The target was the DNA repair protein HhH-GPD from Lactobacillaceae.

Target sequence: MKKDLNYYMKLNYSTEFKKIVEDDGETYYRVTIPKLPGVIAYGDSLDEAVTELNEAKKAWFSSCLRRNIRIPEPVNKKYSGKLLVRMPKSLHAHLAEEADEENVSLNSFIVSKLAQG

Starting binder sequence: SEEDKEILNFFLRRFLNLVKIGASDSSDAEEKVKEKFKELSADPSKSVREIVFELLDLVSQFIKKNRTKLFNDFKESLEIQLKILEQ

The predicted pose of the binder on its target:
């Protein structure tokens, strides 16, 4: 089977994100995909940054495919469903508080938010 | 070429994302980046690398002075991707 854009878009690439605090106290989010060097995006909110990252990822895949450039794949196509995410302490607290308000586990709340895109 | 057009549009989107976060007047910066992009991409003598670095130079003029980390991270990202495209 030919590996096309849809094939790569369905793969589960790990995403790293970090809240950047500049010297003047302003903040923004930076998101990267370690397996895809150079794929990076920014946003004033995590939602915005992830949206831009997904657009960058899709466009990068399209360009690589057109040019016959090898796209690195995540290791082990069978995913455990477990991952470790590093985040600011304040975001962790915010997510935990919202999860408590909705009477769901932190994990379930995070998964729900990620599934919404 | 079609390949060049696709990858240049990819980089344009990256530059627009950068100025939205880092520029003092993001709307003005976005307009000027788009205008310069149209000018550069219409010139058949310019390579993808040349166009990207000319846009990077333009964008450096719009980024707030206290956003050096943002700009440097973005520049490293571009250099990595250009090297990949050139292999």
């Amino acid at each position: 089977m030919k590996k096309d854009l849809n094939y790569y878009m369905k793969l589960n690439y790990s995403t790293e994100f970090k809240k950047i605090v500049e010297d003047d106290g302003e903040t923004y989010y930076r998101v990267t995909i370690p397996k895809l060097p150079g794929v990076i995006a920014y946003g004033d909110s995590l939602d915005e940054a992830v949206t831009e990252l997904n657009e960058a990822k899709k466009a990068w895949f399209s360009s690589c495919l057109r040019r016959n450039i090898r796209i690195p794949e995540p290791v082990n196509k069978k995913y455990s469903g477990k991952l470790l995410v590093r985040m600011p302490k304040s975001l962790h607290a915010h997510l935990a508080e919202e999860a408590d308000e909705e009477n769901v586990s932190l994990n379930s709340f995070i998964v729900s938010k990620l599934a919404q895109g | 070429s079609e390949e060049d057009k696709e990858i240049l549009n990819f980089f344009l989107r990256r530059f627009l994302n950068l100025v939205k976060i880092g520029a003092s007047d993001s709307s003005d910066a976005e307009e000027k980046v788009k205008e310069k992009f149209k000018e550069l991409s219409a010139d058949p003598s310019k390579s993808v690398r040349e166009i990207v670095f000319e846009l990077l130079d333009l964008v450096s003029q719009f980024i707030k002075k206290n956003r050096t980390k943002l700009f440097n991270d973005f520049k490293e990202s571009l250099e990595i991707q250009l090297k990949i495209l050139e292999q």

All structures and effects on binding were computational predictions rather than measurements.

## Round 1

The starting binder, the first reference, received Ile21→Asn + Ile80→Phe. Ile21 had rested against target Tyr28, Tyr42 and Gly43, and Ile80 against target Pro37. The pair was predicted to weaken binding greatly. Phe80 kept its contact, while Asn21 hydrogen-bonded to the target backbone at Tyr42 and Gly43 but left Tyr28. An amide may have been a poor substitute for hydrophobic packing, although neither mutation was tested alone.

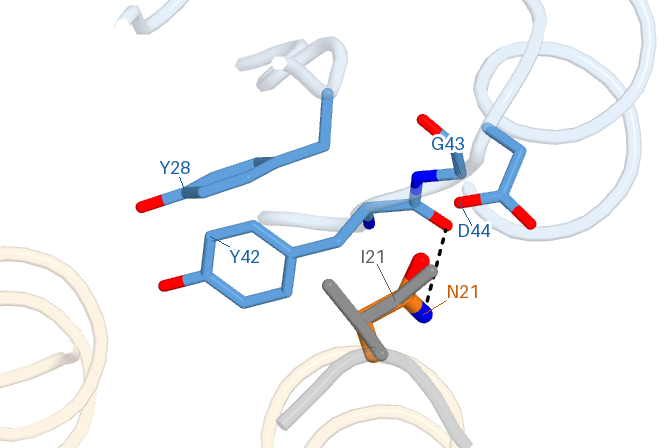
Ile21→Asn, with the old side chain in gray, the new in orange, and target Tyr28, Tyr42, Gly43 and Asp44 in blue. In every panel, a dashed line is a polar contact in that particular model; only those that persist from model to model count as bonds in the text.

## Round 2

In Arg67→His + Leu70→Ala, the binder's arginine had formed salt bridges with target Asp24 and Glu26, and its leucine had lain against target Tyr28 and Tyr42. The modelled interaction was essentially unchanged. His67 lost both bridges, while Ala70 made backbone hydrogen bonds to target Glu22, Tyr28 and Tyr42, which perhaps compensated.

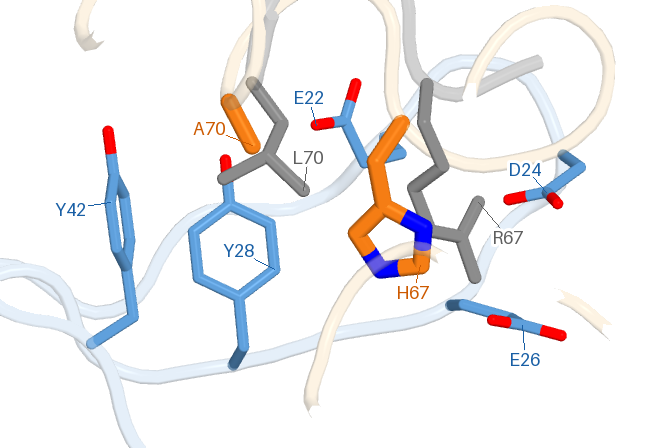
Arg67→His + Leu70→Ala with target Glu22, Asp24, Glu26, Tyr28 and Tyr42.

## Round 3

Phe10→Leu + Arg13→Lys + Arg67→Ala replaced binder residues that touched, respectively, target Ala56, Ala59 and Trp60; Glu52 and Glu55; and Glu22, Asp24 and Glu26. The variant scored level with the reference. Leu10 still reached target Ala59 and Trp60, and Lys13 paired with target Glu55, so both preserved the original chemistry. Ala67 only grazed target Glu22, again suggesting that this position's salt bridges were dispensable.

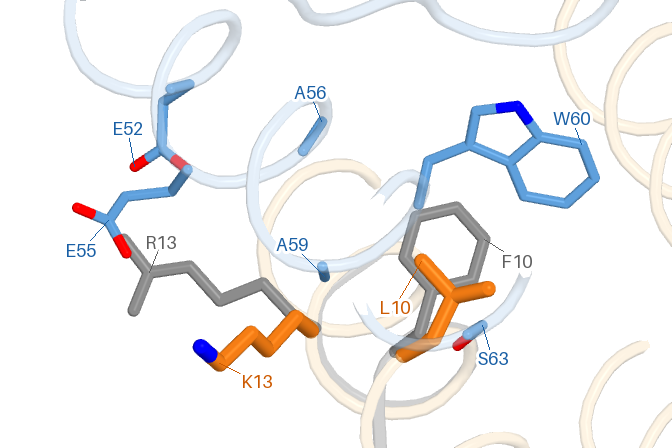
Phe10→Leu + Arg13→Lys with target Glu52, Glu55, Ala56, Ala59 and Trp60.

## Round 4

Glu6→Asn + Arg13→Met altered the binder's salt-bridge partners for target Arg66 and Glu52. The combination was computed to be unfavorable. Asn6 hydrogen-bonded to target Ser63, and Met13 lay against target Glu55 and Ala59. These neutral contacts probably did not make up for the lost charge pairing along the target helix.

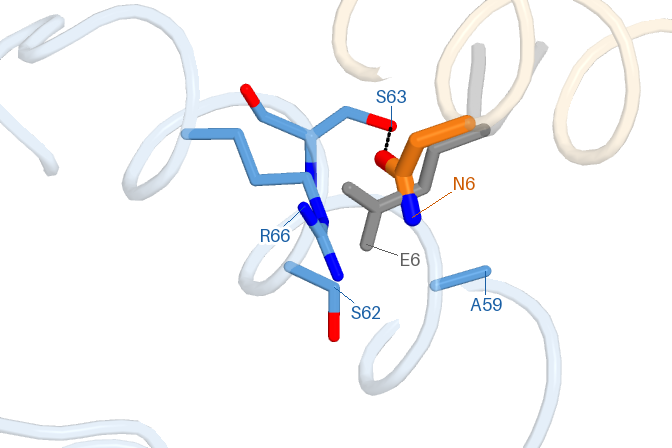
Glu6→Asn with target Ala59, Ser62, Ser63 and Arg66.

## Round 5

Arg67→Pro + Leu70→Pro changed the binder residues facing target Glu22, Asp24 and Glu26 and target Tyr28 and Tyr42. The modelled interaction became much weaker. Pro70 still met both tyrosines, but Pro67 found no lasting partner. Proline restricts the backbone and lacks an amide hydrogen, so the pair may have distorted the entry into binder helix 4.

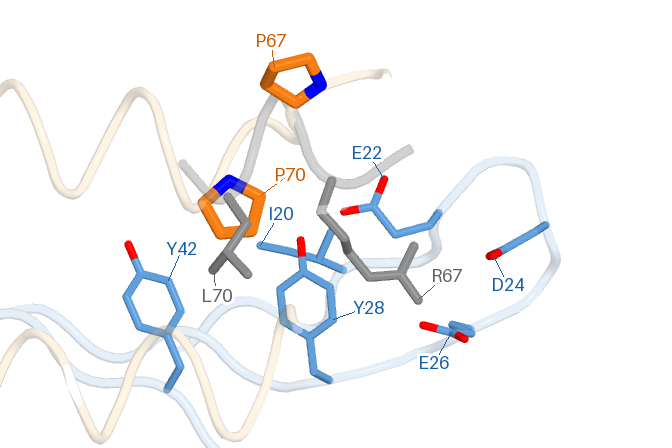
Arg67→Pro + Leu70→Pro with target Glu22, Asp24, Glu26, Tyr28 and Tyr42.

## Round 6

Before Glu6→Lys + Arg67→Pro, binder Glu6 had paired with target Arg66, and binder Arg67 with target Asp24 and Glu26. This variant scored below the reference. Lys6 put a positive charge beside target Arg66, and Pro67 was again disengaged. Repulsion, loop strain or both could have been responsible.

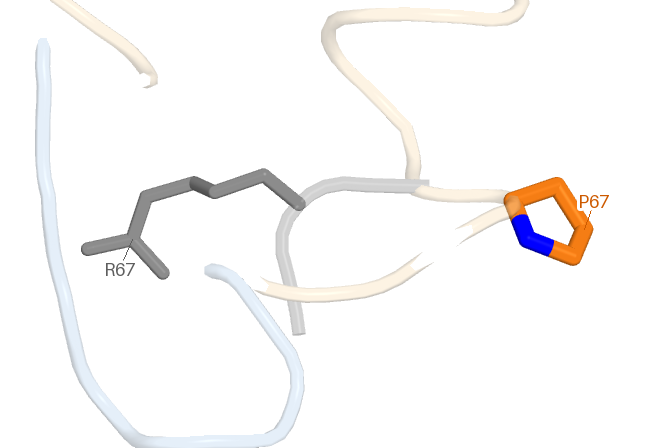
Arg67→Pro, with the old binder superposed on the new pose and no target residue near enough to draw.

## Round 7

The next mutations were Lys20→Glu + Ser77→Ile. Lys20 had paired with target Glu48, while Ser77 had touched target Ile40 and hydrogen-bonded to the backbone of target Gly38. Together they were predicted to strengthen binding, and the variant became the reference. Glu20 had no stable contact, whereas Ile77 lay against target Ile40, and binder Lys69 gained contacts with target Ile20 and Glu22. Better hydrophobic matching at position 77 was a plausible cause, though it was not isolated.

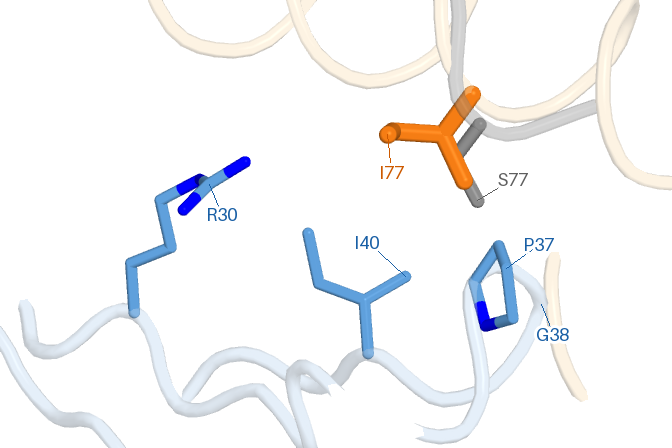
Ser77→Ile with target Arg30, Pro37, Gly38 and Ile40.

## Round 8

Ile7→Phe + Phe10→Tyr enlarged two binder residues, the first touching target Arg67 and the second target Ala59 and Trp60. The result was computed to be strongly unfavorable. Phe7 additionally reached target Ser63 and Ile69, and Tyr10 target Ala56. These gains did not explain the outcome, although crowding or burial of the hydroxyl was possible.

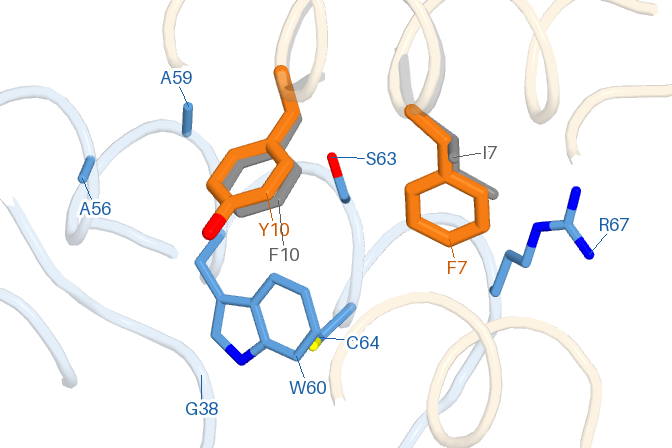
Ile7→Phe + Phe10→Tyr with target Ala56, Ala59, Trp60, Ser63 and Arg67.

## Round 9

In Phe74→Lys + Ile77→Val, the phenylalanine had only brushed target Tyr42, and the isoleucine had contacted target Ile40. The variant scored far below the reference. Lys74 remained marginal, Val77 shifted to target Gly38, and binder Asp4 lost its salt bridge to target Arg67. Phe74 may have supported the binder's own packing, a role ill suited to a charged residue.

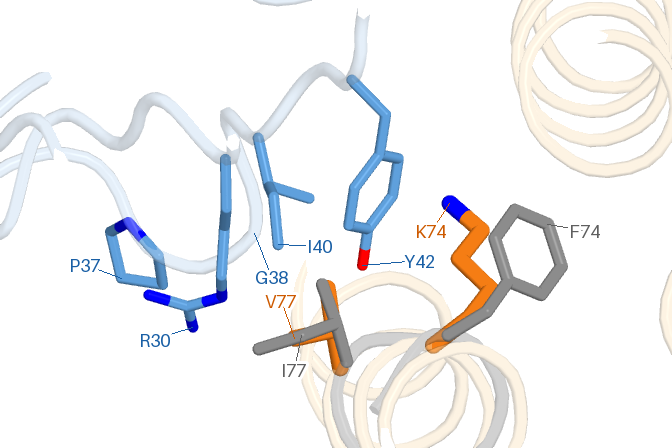
Phe74→Lys + Ile77→Val with target Gly38, Ile40 and Tyr42.

## Round 10

Glu3→Ala + Ile21→Val + Arg67→Phe involved binder residues lying against, respectively, target Arg66 and Arg67; Tyr28, Tyr42 and Gly43; and Glu22 and Glu26. The modelled interaction became stronger, and all three mutations were carried forward. Ala3 retained only target Arg66, Val21 preserved its position's contacts, and Phe67 added target Tyr28. Aromatic packing on that tyrosine may have helped, but the individual contributions were unresolved.

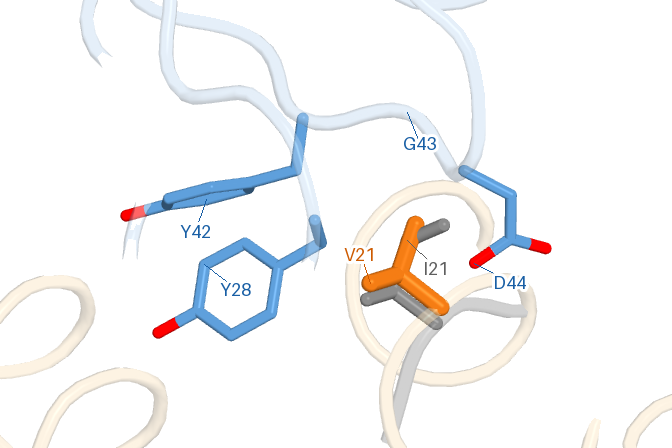
Ile21→Val with target Tyr28, Tyr42, Gly43 and Asp44.

## Round 11

The new reference received Phe10→Tyr + Asp25→Glu + Leu70→Ala. Phe10 had contacted target Ala59 and Trp60, Asp25 nothing consistently, and Leu70 target Glu22, Tyr28 and Tyr42. Binding was predicted to weaken. Tyr10 added target Ala56 and Glu25 stayed free, but Ala70 scarcely reached the tyrosines, and binder Phe67 lost target Glu22 and Glu26. Since Ala70 had been tolerated in round 2, either Tyr10 or the alanine's changed surroundings probably mattered.

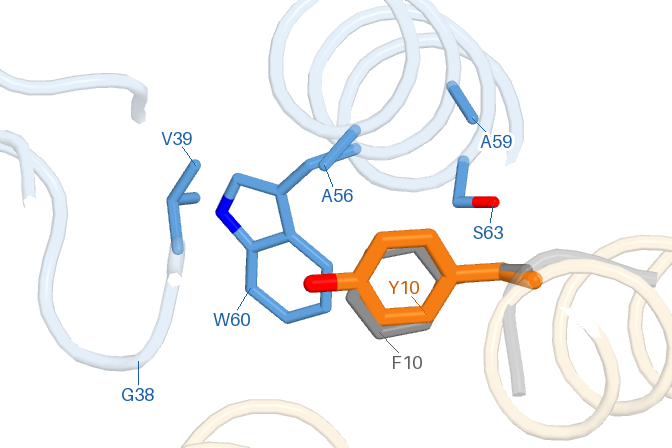
Phe10→Tyr with target Gly38, Ala56, Ala59 and Trp60.

## Round 12

Ile77→Val + Glu86→Arg + Gln87→Leu changed the binder's contact with target Ile40 and its two terminal residues, which had skimmed target Arg67 and touched target Ile69, respectively. Predicted binding stayed about the same. Val77 held on to target Ile40, while Arg86 and Leu87 made only glancing contacts. This tolerance of valine pointed to Lys74 as the likelier problem in round 9.

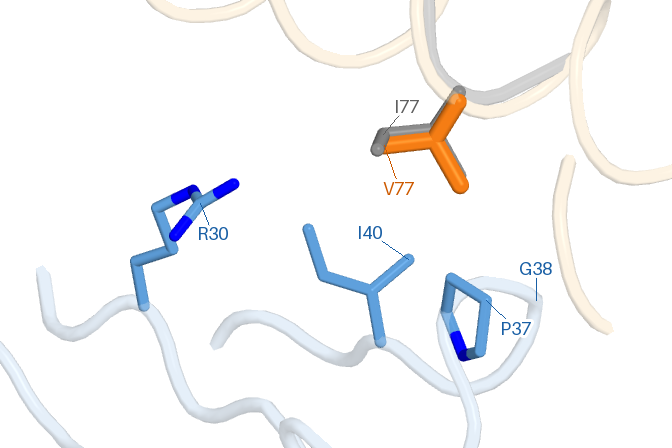
Ile77→Val with target Arg30, Pro37, Gly38 and Ile40.

## Round 13

In Asn66→Tyr + Leu70→Gln + Phe74→Leu, Asn66 had touched target Asp24, Leu70 target Glu22, Tyr28 and Tyr42, and Phe74, faintly, target Tyr42. The set was predicted to weaken binding sharply. Tyr66 hardly engaged, and Leu74 had no regular partner. Gln70 stayed against the tyrosines and hydrogen-bonded to target Arg30, but lost the backbone bonds to target Glu22 and Tyr28. The start of helix 4 may have been less well seated.

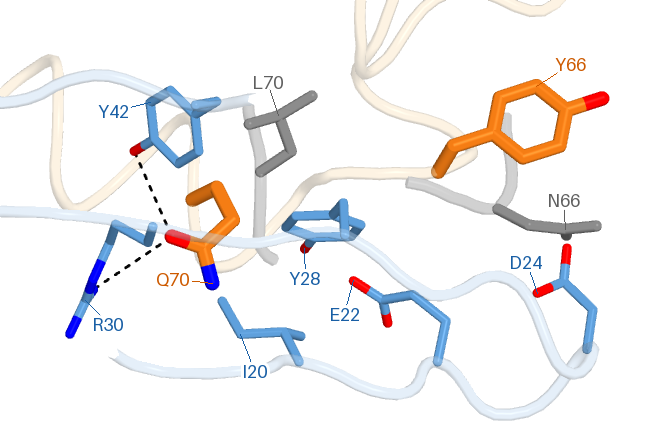
Asn66→Tyr + Leu70→Gln with target Glu22, Asp24, Tyr28, Arg30 and Tyr42.

## Round 14

Ala3→Asp + Asp73→Met + Gln81→Tyr followed. Ala3 had touched target Arg66, Asp73 had bonded to target Arg30 and Tyr42, and Gln81 had hydrogen-bonded to the target's Gly38 backbone beside Trp60. The variant scored far below the reference. It could not be placed reliably on the target, so its contacts were unknown. Replacing two polar anchors with bulkier residues was a plausible cause.

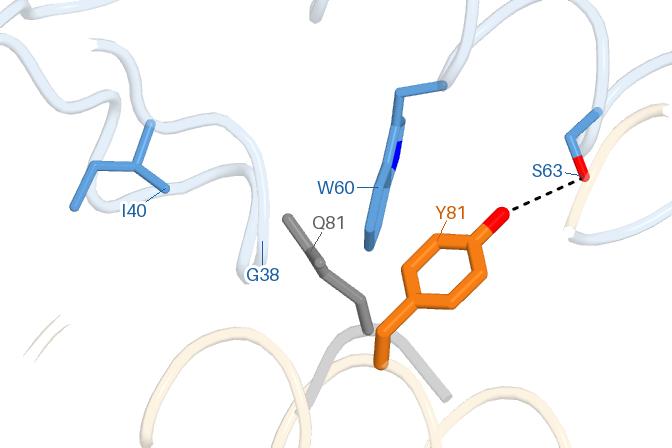
Gln81→Tyr with target Gly38, Ile40, Trp60 and Ser63.

## Round 15

Phe10→Tyr + Asn66→Lys altered the binder's contacts with target Ala59 and Trp60 and with target Asp24. The modelled interaction grew weaker. Those contacts persisted, and Tyr10 even hydrogen-bonded to the backbone of target Gly38. Every variant containing Tyr10 had fallen below its reference, suggesting a cost for desolvating the hydroxyl, although the mutation never appeared alone.

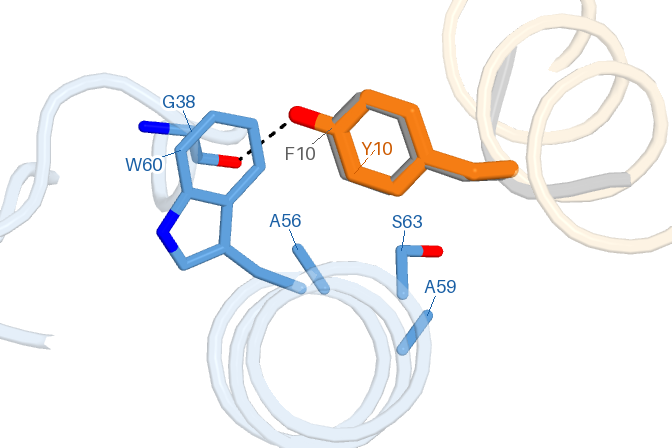
Phe10→Tyr with target Gly38, Ala56, Ala59, Trp60 and Ser63.

## Round 16

In Glu2→Gln + Asn17→Gln + Gln81→Val, Glu2 had only grazed target Arg66, while Asn17 and Gln81 had hydrogen-bonded to the target backbone at Tyr42 and Gly38. These mutations were computed to be unfavorable. Gln2 made no lasting contact and Gln17 preserved its bond, but Val81 kept only target Trp60. Loss of the bond to target Gly38, which a valine side chain cannot make, was the simplest explanation.

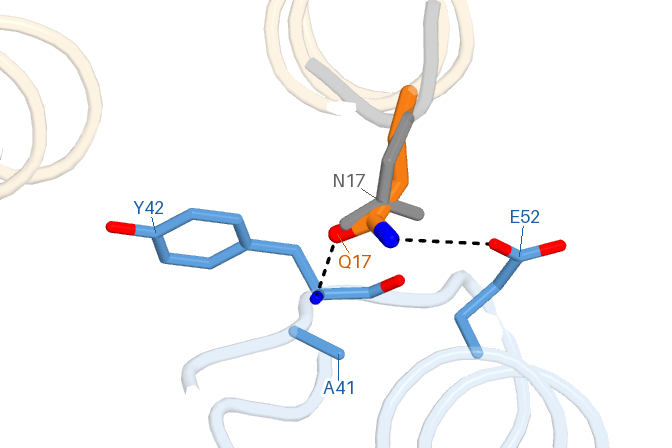
Asn17→Gln with target Ala41, Tyr42 and Glu52.

## Round 17

The binder next received Val52→Ala + Leu70→Ile + Ile84→Thr. Val52 had lacked a consistent partner, Leu70 had engaged target Glu22, Tyr28 and Tyr42, and Ile84 had touched target Trp60. The variant scored on a par with the reference. Ala52 remained uninvolved, and Ile70 and Thr84 reproduced the earlier contacts, which probably accounted for the tolerance.

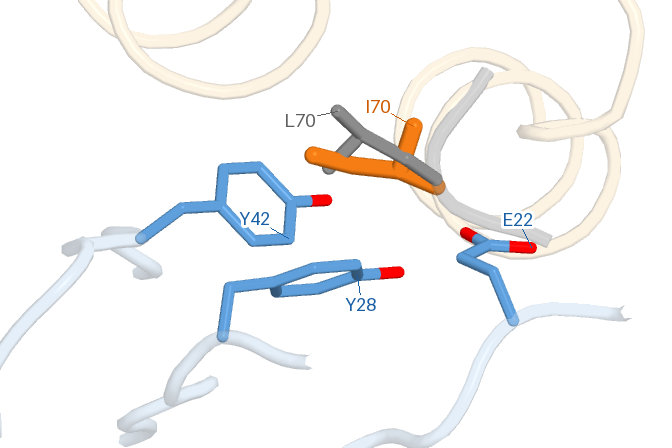
Leu70→Ile with target Glu22, Tyr28 and Tyr42.

## Round 18

Ile7→Tyr + Phe67→Leu + Ile77→Lys replaced binder residues that met, respectively, target Arg67; Glu22, Glu26 and Tyr28; and Ile40. Binding was predicted to weaken greatly. No dependable arrangement of the complex emerged, leaving no contacts to interpret. A charge facing target Ile40, or an aromatic ring at position 7 as in round 8, may have been disruptive.

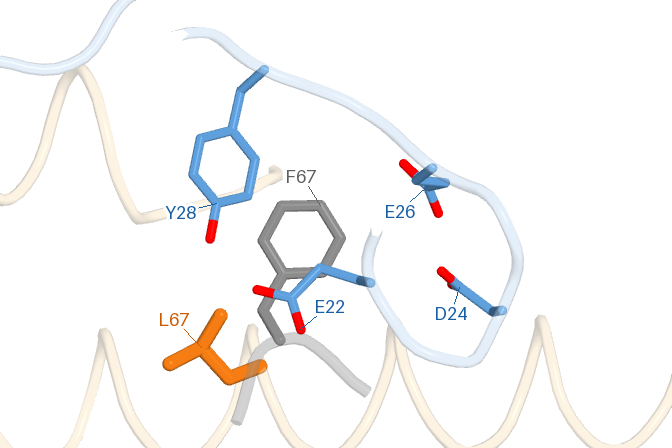
Phe67→Leu with target Glu22, Asp24, Glu26 and Tyr28, the variant being superposed on the reference's pose.

## The resulting design

The best design combined Lys20→Glu + Ser77→Ile from round 7 with Glu3→Ala + Ile21→Val + Arg67→Phe from round 10. It scored above the starting binder, and its interface was predicted with confidence.

Final binder sequence: SEADKEILNFFLRRFLNLVEVGASDSSDAEEKVKEKFKELSADPSKSVREIVFELLDLVSQFIKKNFTKLFNDFKEILEIQLKILEQ

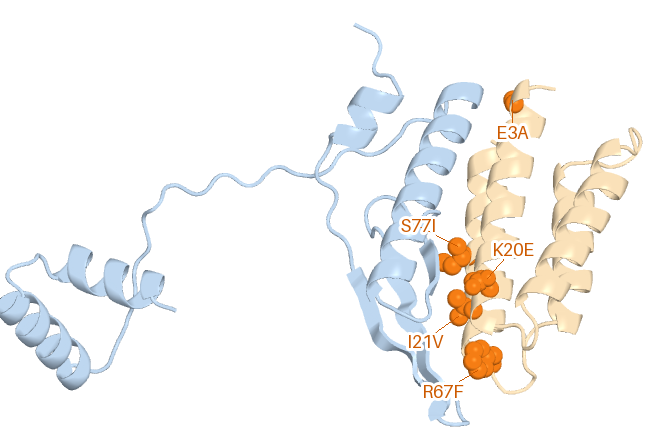
The final complex, with the target in pale blue, the binder in pale orange, and side chains that differ from the start as orange spheres.

The predictions favored hydrophobic side chains over three parts of the target. Binder Val21, Phe67 and Leu70 or Ile70 covered the patch formed by target Tyr28 and Tyr42. Binder Ile77 or Val77 met target Ile40, and binder Phe10, for which leucine was tolerated, lay against target Ala59 and Trp60.

Around these patches, the favored designs kept complementary charges: binder Asp4 and Glu6 opposite target Arg67 and Arg66, binder Arg13 and Arg14 near target Glu52 and Glu55, and binder Asp73 opposite target Arg30. Amide side chains at binder positions 17 and 81 bonded to the target backbone at Tyr42 and Gly38. Salt bridges from binder positions 20 and 67 appeared unnecessary.

Because mutations always came in groups, the features to avoid remained inferences. In the binder, the predictions disfavored tyrosine at position 10, aromatic rings at 7, proline at 67 or 70, asparagine at 21, glutamine at 70, lysine at 6 or 77, and replacement of Phe74 or Gln81. Added contacts alone were a poor guide to stronger predicted binding.